Engineer: The target is the heterocyst frequency control protein PatD, from Cyanophyceae.

Target sequence: MTDANNDPTAVELLTQFVELLTGVQHCAQAAQVDGRSLQQQFLQAQQLYQTQLLPTLMATPSAERLLSYQTEINRALRLLGMDVAFLQSAKNSLTLQKRQAQMQKQLQTLLEFCQGLQVAMDE

Starting minibinder: MTMAEILSFLEKMFGPEFKEERDVLEKVAKLLEKNGSISEELIEKLPKFARSVIEADDADVRPDDKAIKANLKKNKKELIEEIKKESQ

The predicted pose of the binder on its target:
């Protein structure tokens, strides 16, 4: 077999991206939220998207058709980054709970866009 | 992240067309520098404002663009009013 180029496919990269986002979700729901670990996991997901997934999607023949998903995922990822950052500024448990709920809602929205992208790529 | 780091992060997250909104962030940063802290009211309004700016990115190509822009205008006004109260 001559598959010497080990570059991951867009499907494989999207799967990895969802796994990283699920890791962010798990970290955010822990009884004792470790803000440093949460931010590190978010940055890993952001880096995978920006440097690998997005360029790979833009290189496909379907790039124009998938552009709306890329735009929505990019915006949702930036909103998630804001939620991760502001979680660390919460000064009391009520504010912390509100920000955790906001972040989880944003994560759900982002994962829904990823599911839509997966379906669109599988056609 | 410190509040100063959060404000720097937000400035990078705003699209290039949001110059006025970056100026609002700069005003918050100056209050932080001058007073050493910002009020709980500002801390609560800042995420709403920042979220509405990011949501407004590419609004012109979305069906709910009027609601998105109105929400940004409302949140920007509320943050500016709070900045003025704390600048006295």
């Amino acid at each position: 077999m001559t598959d010497a180029n080990n570059d991951p496919t867009a499907v494989e990269l999207l799967t990895q991206f969802v796994e990283l986002l699920t890791g962010v979700q798990h970290c955010a729901q822990a009884a004792q939220v470790d803000g440093r670990s949460l931010q590190q996991q978010f940055l890993q997901a952001q880096q995978l998207y920006q440097t690998q997934l997005l360029p790979t999607l833009m290189a496909t023949p379907s790039a124009e058709r998938l552009l709306s998903y890329q735009t929505e995922i990019n915006r949702a990822l930036r909103l998630l980054g804001m939620d991760v950052a502001f979680l660390q500024s919460a000064k009391n448990s009520l504010t912390l709970q509100k920000r955790q709920a906001q972040m989880q809602k944003q994560l759900q929205t982002l994962l829904e866009f990823c599911q839509g992208l997966q379906v669109a790529m599988d056609e | 992240m410190t509040m100063a780091e959060i404000l720097s992060f937000l400035e990078k997250m705003f699209g290039p067309e949001f110059k006025e909104e970056r100026d609002v962030l700069e005003k918050v940063a100056k209050l932080l520098e001058k007073n050493g802290s910002i009020s709980e009211e500002l801390i609560e309004k800042l995420p709403k404002f920042a979220r509405s700016v990011i949501e407004a990115d590419d609004a012109d190509v979305r069906p709910d663009d009027k609601a998105i822009k109105a929400n940004l205008k409302k949140n920007k006004k509320e943050l500016i009013e709070e900045i003025k109260k704390e600048s006295q």

Analyst: All the structures and effects on binding discussed here are computed predictions, not laboratory measurements.

Engineer: The first round mutates the binder with F9Y, A50S, D57M and D58S. Does that make it better or worse?

Analyst: Neither; predicted binding stays comparable, so the starting design remains the baseline. Binder Y9 still rests on target G81 and A85, and binder S50 on target M82. Replacing the loop aspartates removes their salt bridges to target R75 and R78, and binder M13 loses its backbone hydrogen bond to R78. However, binder M57 lies against R78 and binder R62 pairs with target E72, which may compensate.

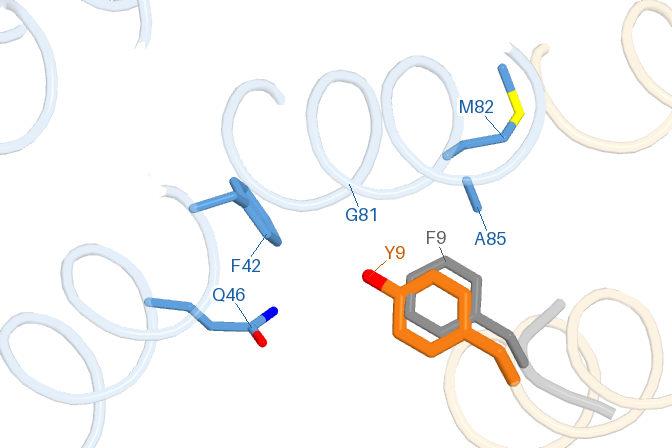
Binder F9Y near target G81, M82 and A85, with the old side chain gray, the new one orange and target residues blue. Dashes in these pictures mark polar contacts in a single prediction; the text counts only contacts that most of the models share.

Engineer: Is the R51E variant worth synthesizing if my goal is tighter binding?

Analyst: No, it is predicted to bind worse. R51, in the binder's third helix, forms a salt bridge with target D83, hydrogen-bonds to Q106 and touches L79, M82 and Q102. Glutamate keeps only the L79 and M82 contacts. In this setting, losing the polar partners and bringing a negative charge near D83 probably explains the cost.

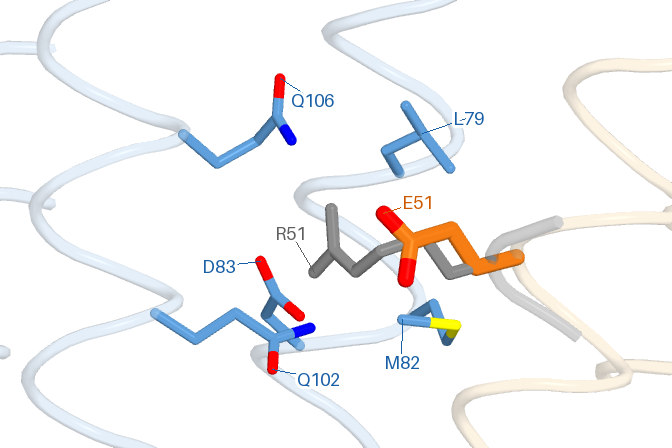
Binder R51E with target L79, M82, D83, Q102 and Q106.

Engineer: Does E44D make the binder hold the target better?

Analyst: No, modelled binding stays about the same, and the mutation is not kept. Binder E44, also in helix 3, forms salt bridges with target K98 and R99. The shorter aspartate only grazes R99. Keeping a negative charge near that basic patch may be enough, even without close pairing.

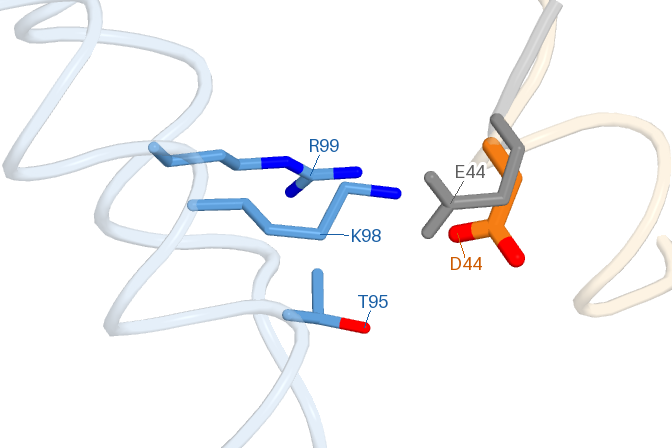
Binder E44D with target T95, K98 and R99.

Engineer: Is the interaction likely to be reinforced by L46K?

Analyst: No, it is predicted to be severely undermined. Binder L46 in helix 3 sits against the ring of target F86. The lysine variant cannot be placed on the target with confidence, so its contacts are unknown. My inference is that a charged side chain is poorly tolerated in this hydrophobic spot.

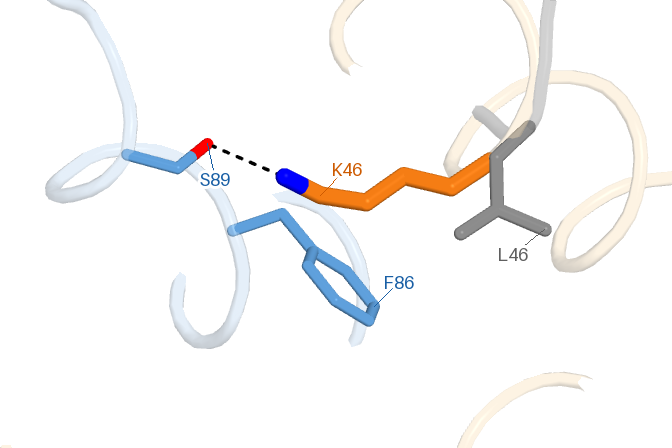
Binder L46K with target F86 and S89.

Engineer: Will the target be bound less tightly after P47Y?

Analyst: No, far more tightly by prediction, and this becomes the baseline. Binder P47 in helix 3 touches only target F86. Tyrosine keeps that contact, reaches target R99 and hydrogen-bonds to target D83. A large ring with a polar tip seems well suited to a place where hydrophobic and charged residues meet. Nearby, binder I43 settles against F86 and binder E40 gains a hydrogen bond to target N92.

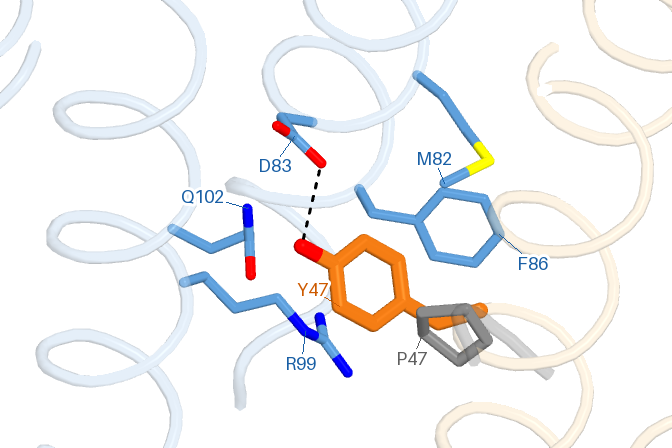
Binder P47Y with target M82, D83, F86, R99 and Q102.

Engineer: Do M13L, G15A, Y47R and D58S together give a better or a worse binder?

Analyst: A worse one, the predictions say, so the baseline stands. Binder R47 still touches target F86 and R99, but it lacks tyrosine's hydrogen bond to D83 and puts a positive charge beside R99. Binder E40 also loses target N92. Binder L13 preserves methionine's contacts with target R78, while loop positions 15 and 58 have little contact to lose. Y47R is the likeliest cause, though this round does not isolate it.

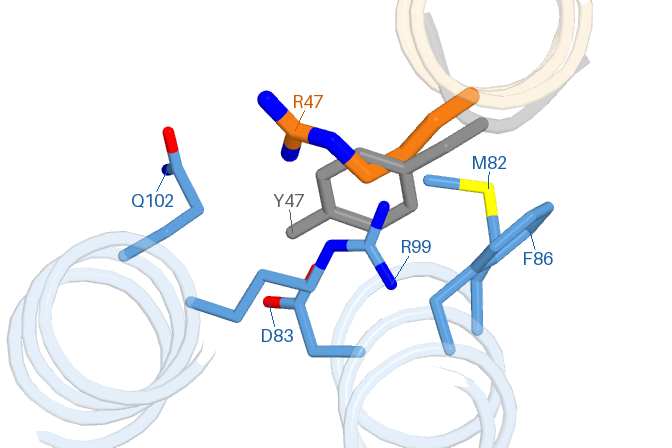
Binder Y47R with target D83, F86 and R99.

Engineer: With Y47 in place, is R51E worth making for tighter binding?

Analyst: No, it is again expected to bind worse. Binder R51 gives up its salt bridge to target D83, its hydrogen bond to Q106 and its packing against L79 and Q102, leaving glutamate touching only M82. Binder Y47 picks up target Q102, apparently too little to compensate, and binder E40 loses its bond to target N92.

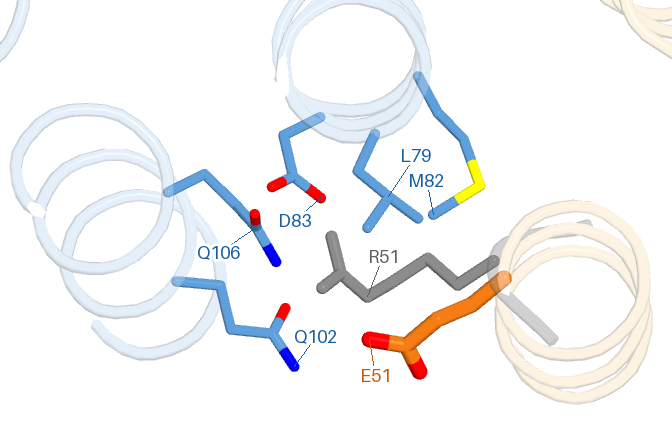
Binder R51E beside target L79, M82, D83, Q102 and Q106.

Engineer: Does the set M1W, F9L, L46V and R62D improve binding?

Analyst: No, computed binding drops. At the binder's N-terminus, W1 keeps target Q39 and A85 and adds a backbone hydrogen bond to Q88. In helix 1, binder F9 covers target G81 and A85, whereas leucine hardly reaches A85. Binder V46 still meets target F86, and binder D62 loses contact with target R75. Thinner packing at position 9 is a plausible cause, but the mutations arrive together.

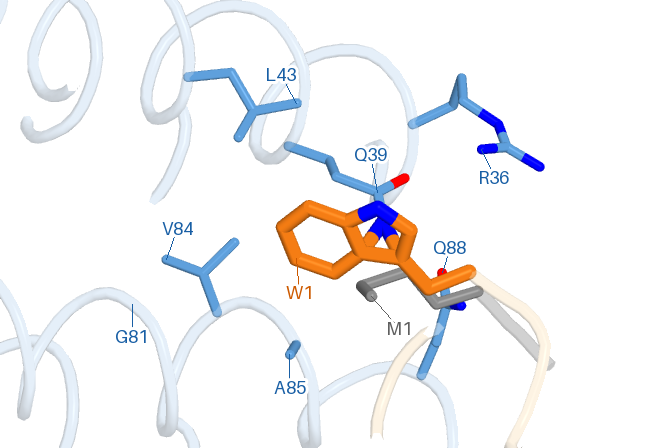
Binder M1W with target Q39, A85, Q88 and their neighbors.

Engineer: Is I43V likely to strengthen the interaction?

Analyst: No, the prediction leaves it as it is, and the baseline keeps isoleucine. Either side chain at this helix 3 position leans on target F86. Both are branched and hydrophobic, and isoleucine's extra carbon appears dispensable.

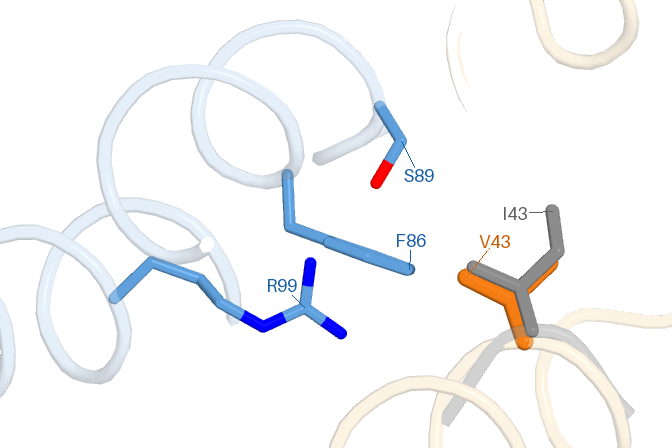
Binder I43V with target F86, S89 and R99.

Engineer: Will R62D alone loosen the hold on the target?

Analyst: No, the modelled hold is about equally tight, and the baseline stays. Binder R62, in a loop, lies against target R75 despite their like charges, while aspartate makes no lasting contact. Lost packing and relieved repulsion may cancel, or the position may matter little. This suggests that the drop with M1W, F9L, L46V and R62D involves at least one of the other three.

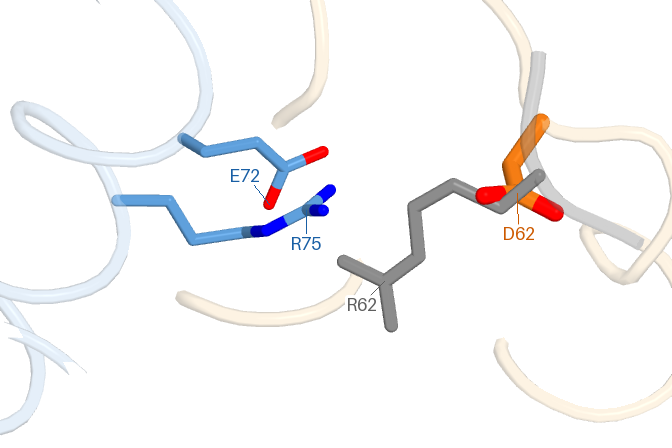
Binder R62D with target E72 and R75.

Engineer: How do you assess I6V, F9Y, I43V and R51E together: better or worse?

Analyst: Better in the prediction, and all four join Y47 in the new baseline. Binder V6 keeps target A85 and F86, Y9 keeps G81 and A85, and V43 keeps F86. Binder E51 again trades arginine's partners for target M82. Elsewhere, binder E40 moves its hydrogen bond from target N92 to T95, binder E44 adds packing against target K98, and binder Y47 does so against target D83.

Alone, R51E is unfavorable and I43V neutral, so the effect seems to depend on the combination. The helices may seat a little differently, but no single mutation can take the credit.

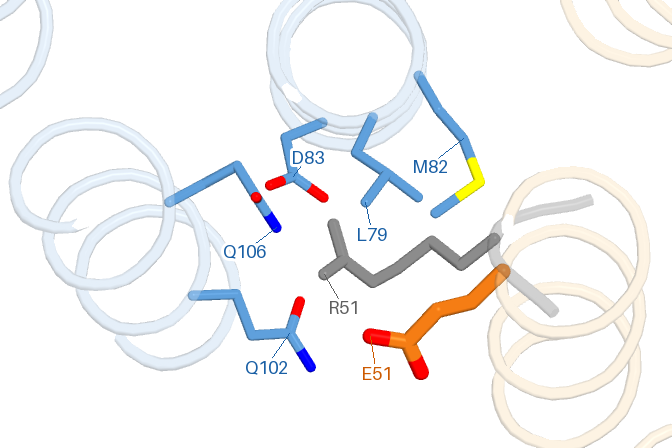
Binder R51E among target L79, M82, D83, Q102 and Q106.

Engineer: Would I80L be worth synthesizing to gain affinity?

Analyst: Probably not; predicted affinity looks unchanged, so I80 stays. This position is in the binder's fourth helix, and neither isoleucine nor the similar leucine makes sustained contact with the target.

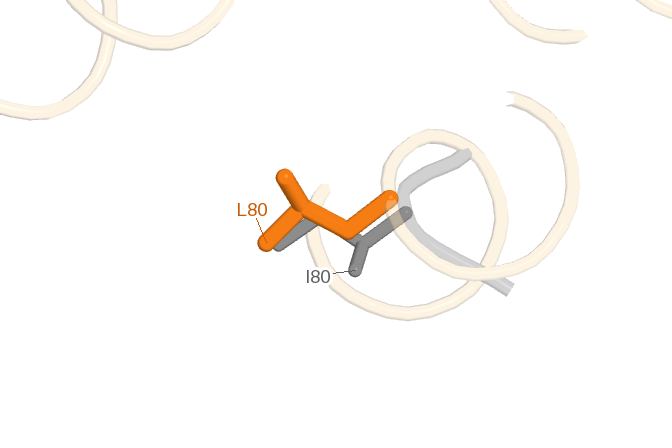
Binder I80L, with no target residue close enough to be drawn.

Engineer: Does I54A help the binder grip the target?

Analyst: No, the modelled grip weakens. Binder I54 in helix 3 spans target R78, L79 and M82. Alanine packs against L79 alone, though it gains a backbone hydrogen bond to R78 as binder M13 loses its own. New loop contacts, binder D58 with target T71 and binder R62 with target E72, do not make up the difference. The site appears to need hydrophobic bulk.

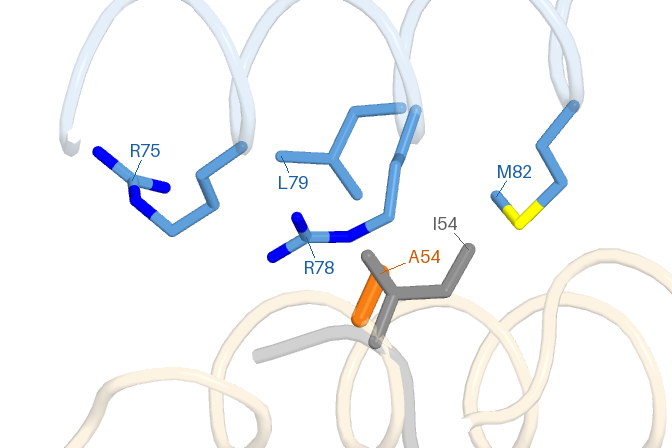
Binder I54A with target R75, R78, L79 and M82.

Engineer: Are V6F, L10F, E40I and L46N likely to reinforce the interaction?

Analyst: No, they are expected to weaken it greatly, and no reliable bound arrangement emerges. In the baseline, binder V6, L10 and L46 gather around target F86, and binder E40 hydrogen-bonds to target T95. The phenylalanines could crowd that cluster, asparagine makes it more polar, and isoleucine's side chain cannot hydrogen-bond. L46N echoes the earlier L46K, but the blame cannot be divided from this round.

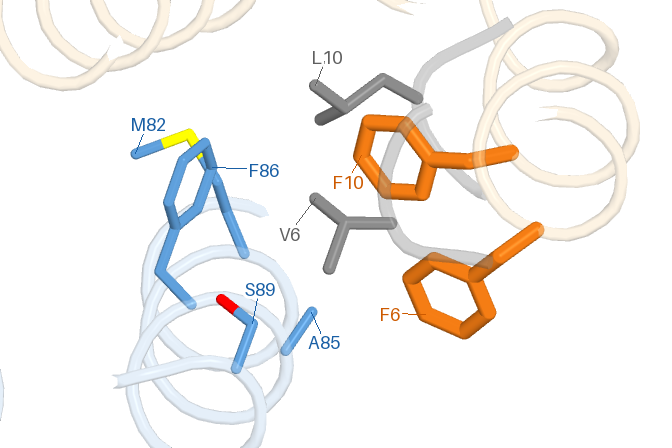
Binder V6F and L10F laid onto the earlier design's pose, with target M82, A85, F86 and S89.

Engineer: Will the target be held less tightly after L10E, I38L, E44D and E51G?

Analyst: Yes, far less tightly by prediction, and the binder shifts on the target. Binder E10 in helix 1 keeps target M82 but leaves F86 and forms a salt bridge with R78. Binder D44 only brushes target K98, binder G51 gives up target M82 and scarcely meets L79, and loop position 38 still has no stable contact. Binder Y9 also loses target A85, and binder I54 loses M82. I suspect the charge placed in the hydrophobic cluster at position 10, although it is not tested alone.

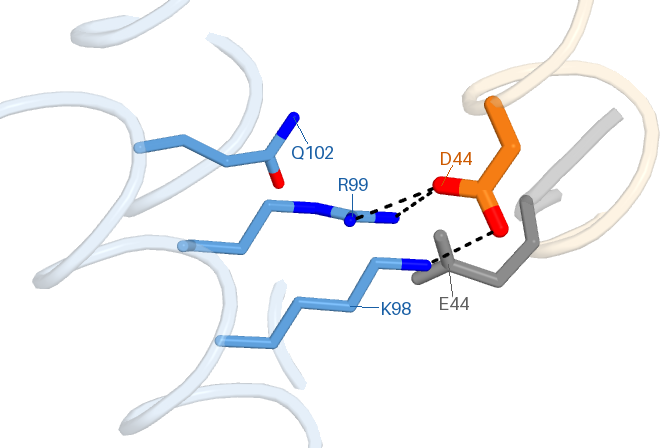
Binder E44D with target K98, R99 and Q102.

Engineer: Is the binder better or worse with Y47A, A50Q, D58M and R62M?

Analyst: Much worse, as computed, with no trustworthy placement to read contacts from. In the baseline, binder Y47 touches target M82, D83, F86 and Q102 and hydrogen-bonds to D83, a reach that alanine cannot match. Binder A50 just skims target M82, so glutamine might crowd it, while loop positions 58 and 62 lie by target R75. Losing the tyrosine is the explanation most consistent with earlier rounds, but the others may contribute.

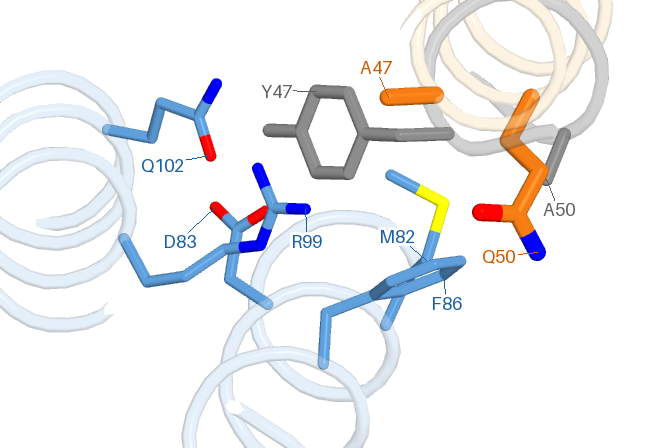
Binder Y47A and A50Q laid onto the earlier design's pose, with target M82, D83, F86, R99 and Q102.

Engineer: If I want tighter binding, should I make M1Y?

Analyst: No, it is predicted to bind worse. Like the binder's terminal methionine, tyrosine rests on target A85 and Q88, and it adds a backbone hydrogen bond to Q88. Binder Y9, however, loses its contact with A85. A ring at position 1 may compete for that surface, which would also fit the round containing M1W.

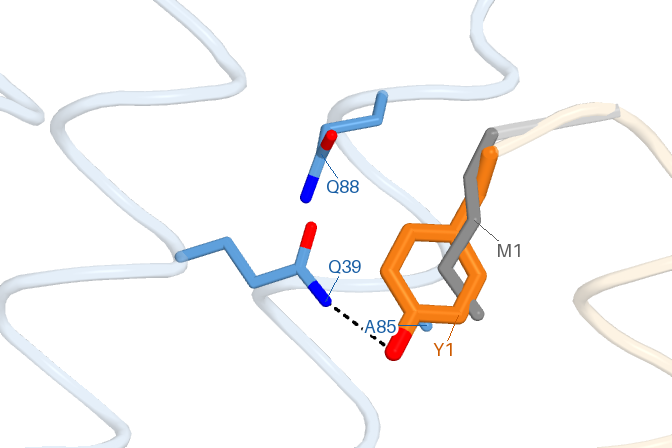
Binder M1Y with target Q39, A85 and Q88.

Engineer: Does E44Y make binding stronger?

Analyst: No, predicted binding falls. Binder E44 lies along target K98 and forms salt bridges with K98 and R99, whereas tyrosine finds no steady partner. Since aspartate alone is tolerated in the starting design, the negative charge probably matters more than the exact pairing.

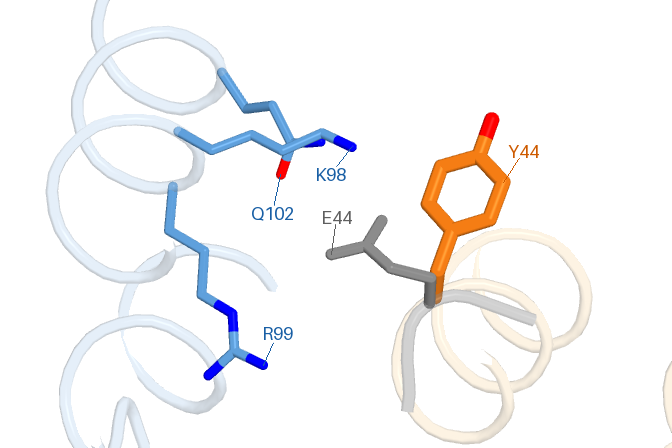
Binder E44Y with target K98, R99 and Q102.

Engineer: Which design comes out best overall?

Analyst: The one carrying I6V, F9Y, I43V, P47Y and R51E. It is predicted to bind far better than the start, and its interface is modelled with confidence.

Final sequence: MTMAEVLSYLEKMFGPEFKEERDVLEKVAKLLEKNGSISEELVEKLYKFAESVIEADDADVRPDDKAIKANLKKNKKELIEEIKKESQ

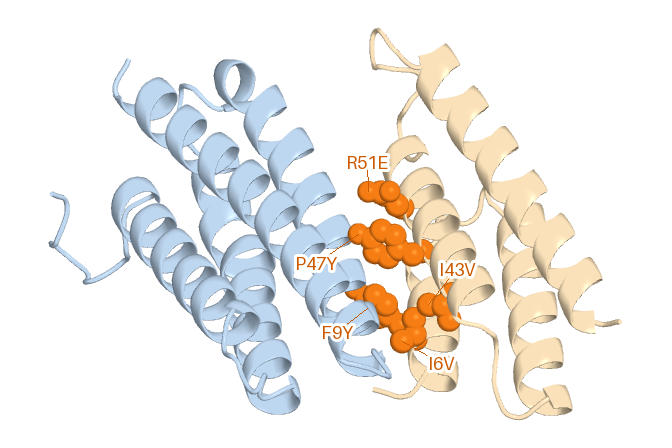
The whole final complex, with the target pale blue, the binder pale orange and side chains that differ from the start as orange spheres.

Engineer: What does this target want from a binder?

Analyst: The predictions favor a hydrophobic face covering target L79, M82, A85 and F86. The binder supplies it with aliphatic side chains at 6, 10, 43, 46 and 54. Valine suffices at 6 and 43, while the best design keeps leucine at 10 and 46 and isoleucine at 54. Tyrosine at binder 47 gives the clearest gain, joining packing against target F86 with a hydrogen bond to D83.

Around that core, they favor an aromatic ring at binder 9 over target G81 and A85, methionine at binder 1, and an acidic residue at binder 44 facing target K98 and R99. Binder M13 and D57 engage target R78. Binder 51 depends on context: arginine is preferred when it is the only change, and glutamate comes out ahead only alongside I6V, F9Y and I43V.

They argue against lysine at binder 46, alanine at 54 and tyrosine at 1 or 44. Less directly, they disfavor replacing Y47 or putting charge or extra bulk into the cluster around target F86. An added hydrogen bond or salt bridge is no assurance of better predicted binding when hydrophobic packing is lost along with it.